# Substitutions in a minibinder against the acetophenone carboxylase beta subunit

The binder covers a long surface of the acetophenone carboxylase beta subunit, formed mostly by strands and loops, where aromatic and proline side chains lie among acidic ones. The 94-residue minibinder meets it with helices 1 and 2.

Target sequence: MYERIRFTEYLDLDLNDEHWYCHDCGTKLISARESYKKGCLVAERRPHEIHNPVIEGEYSFAPDENWVRILEFYCPGCTRQIETEYLPPGHPITVDIEVDIDSLKARLKKGVIVIKDGKLTKPEAEVLA

Starting binder: SKRNMIPFQRIILGHQKRKVQRIKRFLKGPEMREWLDQIMKRQAENVRRHIRYQLEQMKKFGLTEEEAEEFERKVENMTAEEAIEAMMEFLRGF

Predicted structure:
């Protein structure tokens, strides 16, 4: 009934079953009432694996792991990297995309918005009148 | 050390800035306005929490409790982008 809605380059929302999906391979991730990150495989990277150490200016060796937390989130079906987080040490994984599913469905039912080509948009009828 | 802490705090803020801008660009448009406003409010909350953790680290290198509380009050009502820029400037002076 509902067409899937694209929220990022790698993330789709399906309102029929209220789940997040990987855009690339269509793997079901988790309920859309949860953070999509909970439906991903998570890898925590050390800074030296991603950033070159600062050597020339301050005699620094590899980056101090106590100053940044780096997390990568992958689709469990196809291993597409869906998102990356850089966090202060000790900081929990964030919720960056949160959708009020009930409000979204209510607006679609009222016809205030429609889904066209995977995107929320205004009804075409108001433009043609 | 302070010398090592500050570059990584800038990296975190830079990544947050790029993430906020990417989300904003991808969800931009009148049809996404309500969700964009809600998502950007969440981003501001996330950025302010990041800053709180960063200020706690700075206390290890001479930032006073009063200075940290003053800065937290300064950013309390800022957007994500405003808070990031304020923190970048704060770090430059630290």
């Amino acid at each position: 009934m509902y067409e899937r809605i694209r929220f990022t380059e790698y993330l789709d929302l399906d309102l029929n079953d209220e789940h997040w999906y990987c855009h690339d391979c269509g793997t079901k991730l988790i309920s859309a009432r949860e953070s999509y990150k909970k439906g991903c495989l998570v890898a925590e990277r050390r800074p030296h694996e991603i950033h070159n150490p600062v050597i020339e200016g301050e005699y620094s060796f590899a980056p101090d792991e106590n100053w940044v937390r780096i997390l990568e989130f992958y689709c469990p079906g196809c291993t597409r990297q869906i998102e990356t987080e850089y966090l202060p040490p000790g900081h929990p994984i964030t919720v960056d995309i949160e959708v009020d599913i009930d409000s979204l469905k209510a607006r679609l039912k009222k016809g205030v918005i429609v889904i066209k080509d995977g995107k929320l948009t205004k009804p075409e009828a108001e433009v043609l009148a | 050390s302070k010398r090592n802490m500050i570059p990584f705090q800038r990296i975190i803020l830079g990544h947050q800035k790029r993430k906020v801008q990417r989300i904003k660009r991808f969800l931009k448009g009148p049809e996404m306005r309500e969700w964009l406003d809600q998502i950007m409010k969440r981003q501001a909350e996330n950025v302010r929490r990041h800053i709180r953790y960063q200020l706690e680290q700075m206390k290890k290198f001479g930032l006073t409790e009063e200075e940290a509380e003053e800065f937290e009050r300064k950013v309390e009502n800022m957007t994500a982008e405003e808070a990031i820029e304020a923190m970048m400037e704060f770090l430059r002076g630290f």

Every structure and binding effect described here is computed rather than measured. Each mutant is made from and compared with the template, the best design so far. Residues belong to the binder unless marked as the target's.

## 1. K19L/E31G/I39H

K19L/E31G/I39H leaves predicted affinity about the same. L19 gives up salt bridges to target E83 and D96 but avoids the like charge of target K37. G31 loses packing against target L120 and T121, while H39 gains a hydrogen bond to the backbone of target E98. These effects may cancel, and the starting design remains the template.

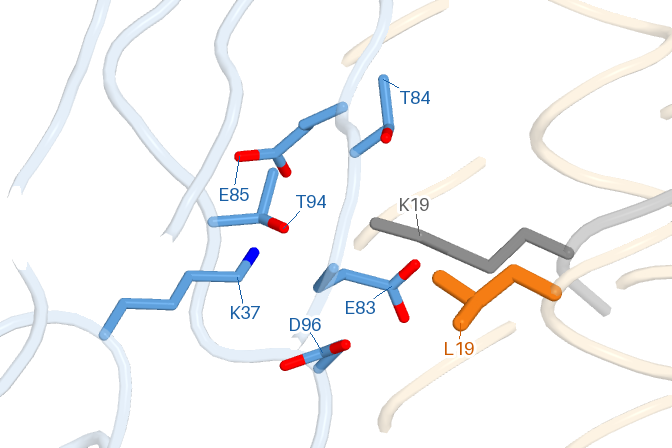
K19L near target K37, E83 and D96, with the old side chain gray, the new one orange and target residues blue. Throughout, dashed lines are the polar contacts of just the one model drawn; the discussion ignores those that don't recur across predictions.

## 2. H15I/L27M/E34Y

With H15I/L27M/E34Y, computed binding holds steady, and the template stays. Of target T84, E85 and Y86, I15 retains only the aromatic Y86. M27 loses target F7, and Y34 trades a salt bridge with target R107 for packing. New contacts elsewhere, including K19 with target E85, may compensate.

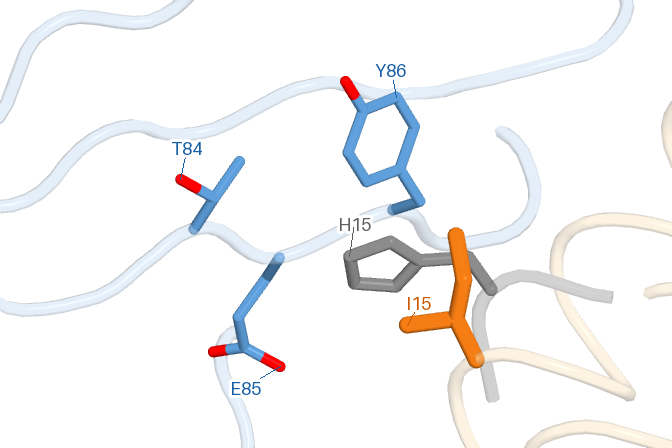
H15I beside target T84, E85 and Y86.

## 3. R22D/F26N/N46R

R22D/F26N/N46R is predicted to weaken binding greatly, and the mutant cannot be placed reliably. In the template, R22 pairs with target E83, F26 covers target residues 6–9, and N46 hydrogen-bonds to the backbone of target V95. Charge reversal, loss of the ring or added bulk could each be responsible.

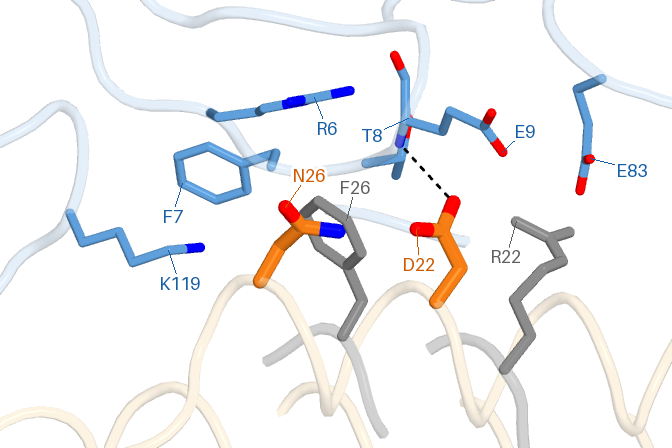
F26N and R22D with target F7, E9 and E83.

## 4. F8A/H15N/Q57D

F8A/H15N/Q57D is a better predicted binder and becomes the template. On helix 1, A8 keeps target W67 but releases target P47 and V68, while N15 adds a hydrogen bond to the backbone of target Y86. On helix 2, D57 keeps target W67 and loses target P89. The smaller side chains may let helix 1 settle, since N4 now reaches target D64 and I11 target P63, but no substitution is tested alone.

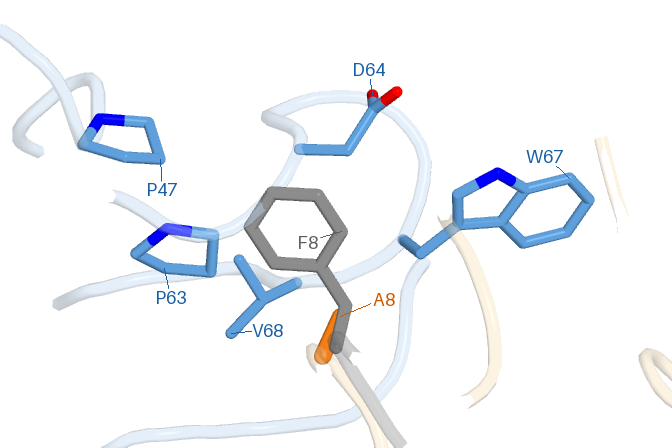
F8A among target P47, W67 and V68.

## 5. I11L/M88R

Predicted affinity is lower for I11L/M88R, which is not kept. L11 retains target P63 and Y86 and adds target H51, while position 88, on helix 4, makes no lasting target contact in either form. D57 and K60 both lose target W67, which may matter, but the contacts give no clear cause.

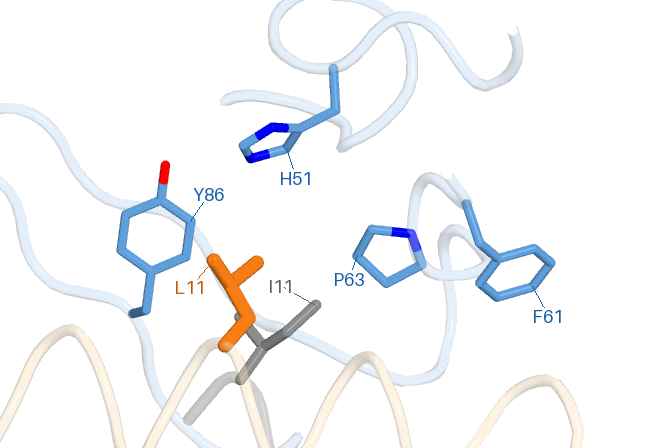
I11L with target H51, F61, P63 and Y86.

## 6. R42K/H50I

R42K/H50I is predicted to improve binding, and both helix 2 substitutions are carried forward. K42 loses the salt bridge to target E98. I50 lies against target L87, P88 and H91 as histidine did, and the hydrogen bond to target H91 now comes from R49. An aliphatic side chain plausibly suits this leucine and proline surface, although K42 may also contribute.

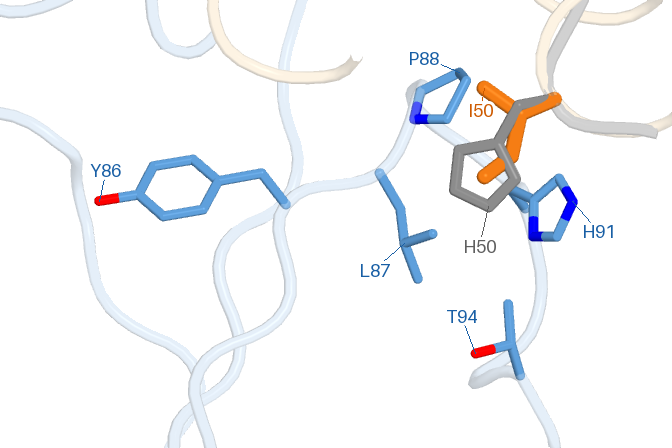
H50I against target L87, P88 and H91.

## 7. W35L/R49S/K60Q

With W35L/R49S/K60Q, computed binding goes up, making this mutant the template. L35 keeps target V99 and exchanges target L104 and L120 for target F7, which I39 now also touches. S49 preserves the hydrogen bond to target H91, and Q60 stays on target W67. Closer nonpolar packing of helix 2 around target F7 may explain the joint gain.

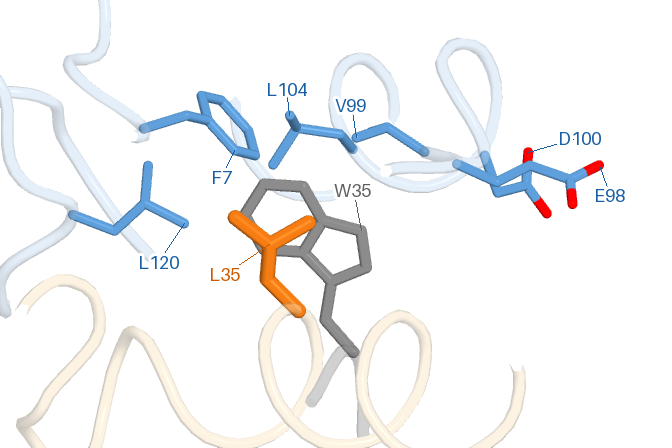
W35L among target F7, V99, L104 and L120.

## 8. N4F/E31N/K42N

N4F/E31N/K42N is a poorer predicted binder and is set aside. F4 cannot keep the side-chain hydrogen bond to target D64, and elsewhere R22 loses its salt bridge to target E9. N31 gives up packing on target I113, L120 and K122. Such losses apparently outweigh new hydrogen bonds from N31 and N42 to the backbone of target T121 and V95, respectively.

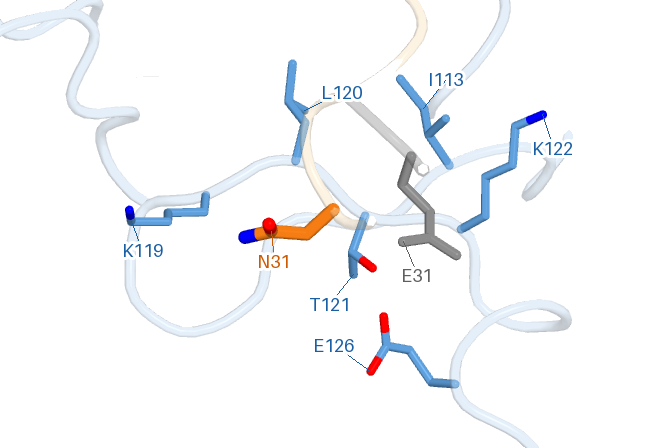
E31N near target I113, K119, L120 and T121.

## 9. I11A/M32F/Q60E

I11A/M32F/Q60E is predicted to impair binding severely, leaving no trustworthy model of the complex. In the template, I11 touches target P63 and Y86, M32 lies on target K119 and L120, and Q60 meets target W67. A rigid ring may fit poorly where flexible methionine sits, but this mutant cannot separate the three changes.

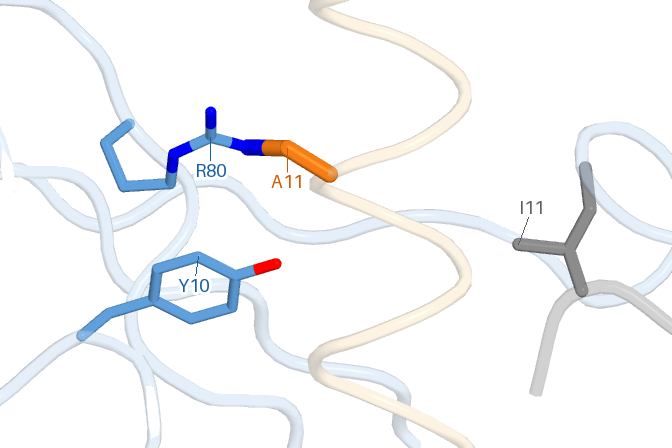
I11A with target Y10 and R80, the template overlaid on the mutant's pose.

## 10. I12L/Y53H

I12L/Y53H makes little difference to predicted affinity and is not adopted. L12 loses target L87 and H53 loses target G90, but both still flank target P88. These fairly conservative replacements seem to preserve the main packing.

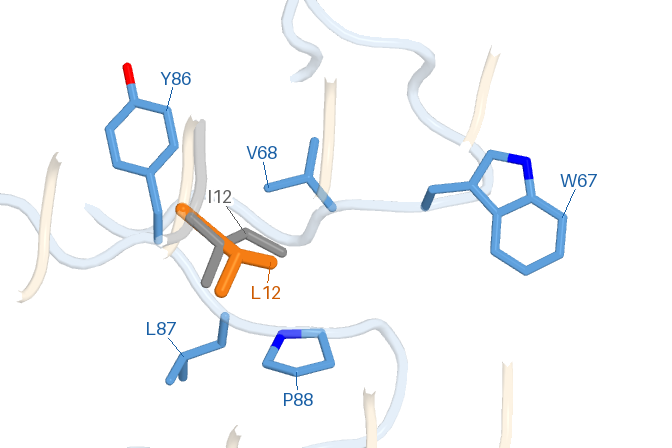
I12L beside target V68, Y86, L87 and P88.

## 11. F26Y/G29S/M32F

For F26Y/G29S/M32F, computed binding goes down sharply, and the binder's placement is uncertain. Y26 adds a hydroxyl to the ring that covers target residues 6–9 in the template. S29 replaces a loop glycine with no stable target contact and could restrict the turn. M32F, shared with mutant 9, is a plausible cause.

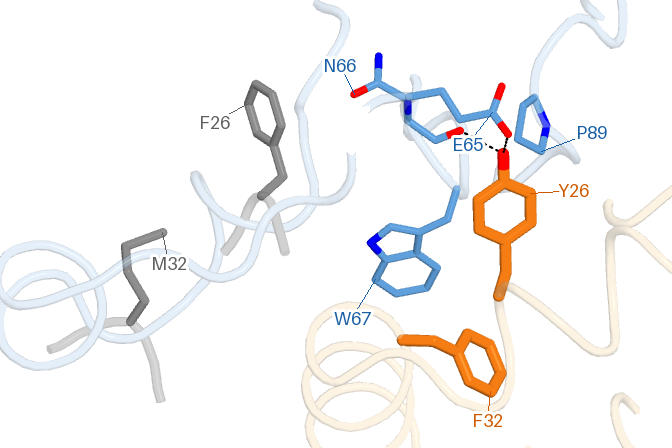
F26Y and M32F with target W67 and P89, the template overlaid on the mutant's pose.

## 12. N4E/I11A/R52K

N4E/I11A/R52K is predicted to bind about as well as the template, which stays. E4 hydrogen-bonds to the backbone of target D64, perhaps offsetting their like charges. A11 keeps target Y86 but loses target P63, and position 52 remains outside the interface. I11A alone is therefore unlikely to explain mutant 9.

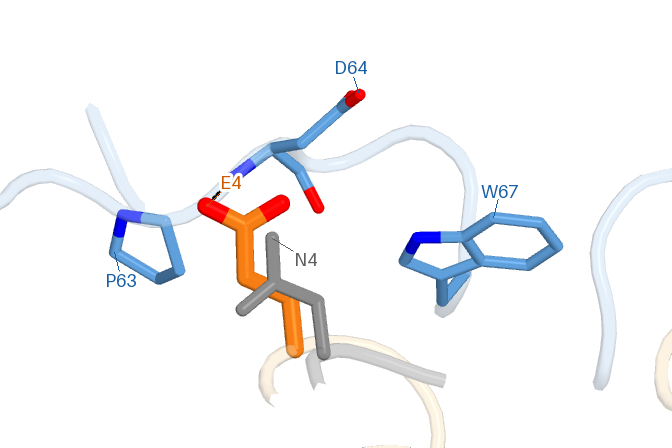
N4E near target P63, D64 and W67.

## 13. N4R/F26Y/Q60E

Predicted affinity is essentially unchanged by N4R/F26Y/Q60E, so the template stands. R4 forms a salt bridge with target D64, Y26 covers the same residues as phenylalanine, and E60 only grazes target W67. Tolerance of F26Y and Q60E points further to M32F in mutants 9 and 11, without isolating it.

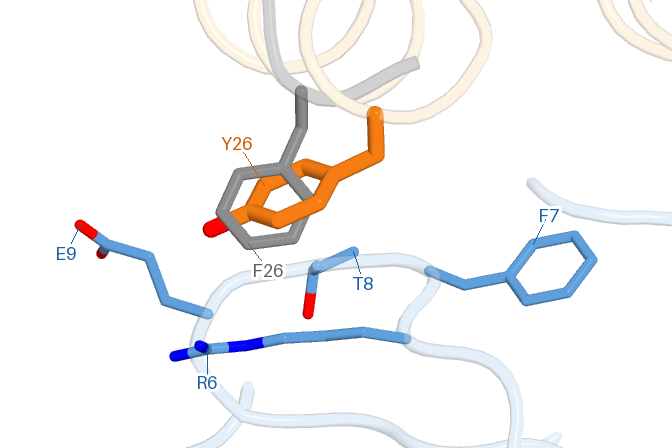
F26Y over target R6, F7, T8 and E9.

## 14. I11A/N15Q/D57Q

I11A/N15Q/D57Q is a comparable predicted binder and is not carried forward. Q15 keeps the hydrogen bond to the backbone of target Y86 and adds one to that of target T84. A11 and Q57 retain their predecessors' partners. Either amide appears to suit this target strand.

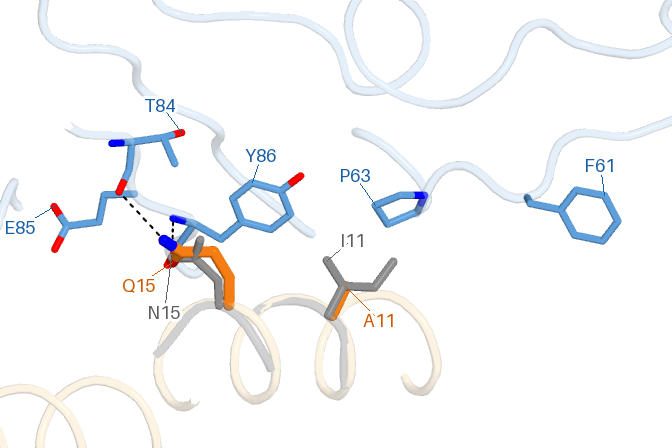
N15Q and I11A with target P63, T84, E85 and Y86.

## 15. N4E/A8S/D57Q

N4E/A8S/D57Q leaves computed binding level and the template in place. E4 loses the hydrogen bond to target D64 and brings a like charge close, while S8 bonds to that residue's backbone, possibly compensating. S8 and Q57 both remain on target W67.

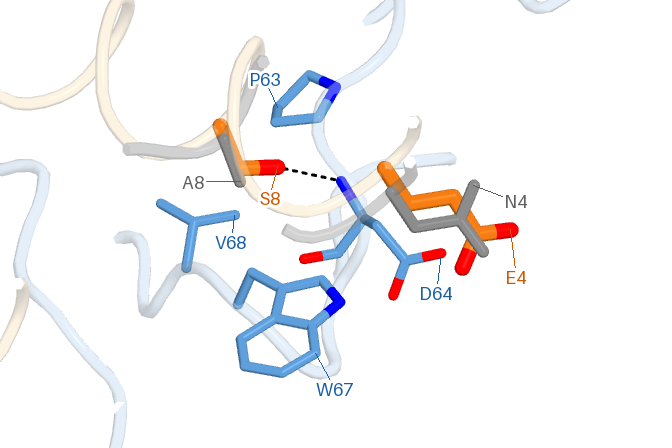
A8S and N4E near target D64, W67 and V68.

## The best design

Mutant 7 ranks highest and is a far better predicted binder than the start, with a confidently modelled interface. It carries F8A/H15N/W35L/R42K/R49S/H50I/Q57D/K60Q.

Final binder: SKRNMIPAQRIILGNQKRKVQRIKRFLKGPEMRELLDQIMKKQAENVRSIIRYQLEDMKQFGLTEEEAEEFERKVENMTAEEAIEAMMEFLRGF

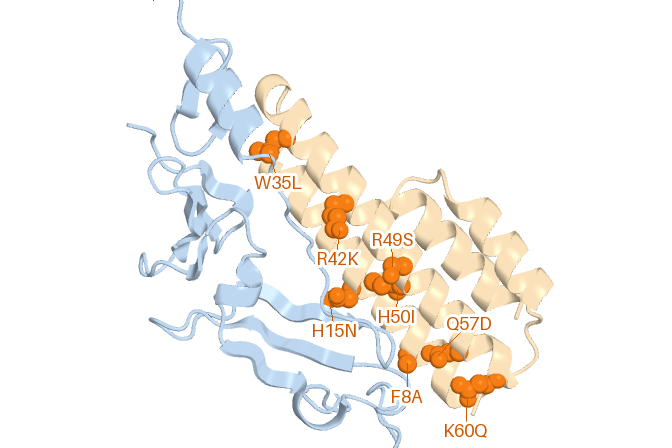
The final complex, with the target pale blue, the binder pale orange and side chains that differ from the start as orange spheres.

## What this target wants from a binder

The predictions favor nonpolar cover on two target patches: F26, L27, L35 and I39 around target F7, and I12, I50 and Y53 around target P88. Aliphatic side chains at 35 and 50, a small one at 8 and an amide at 15 all accompany predicted gains, always alongside other substitutions. Between the patches, N15, Q43 and N46 hydrogen-bond to the target backbone, while R22 pairs with target E9 and E83.

Position 4 accepts either charge in the combinations tried, position 11 accepts alanine, and position 26 accepts tyrosine. The predictions argue against phenylalanine at 32 and against jointly replacing the basic R22, aromatic F26 and amide N46. They also disfavor I11L/M88R and N4F/E31N/K42N, even though both add contacts.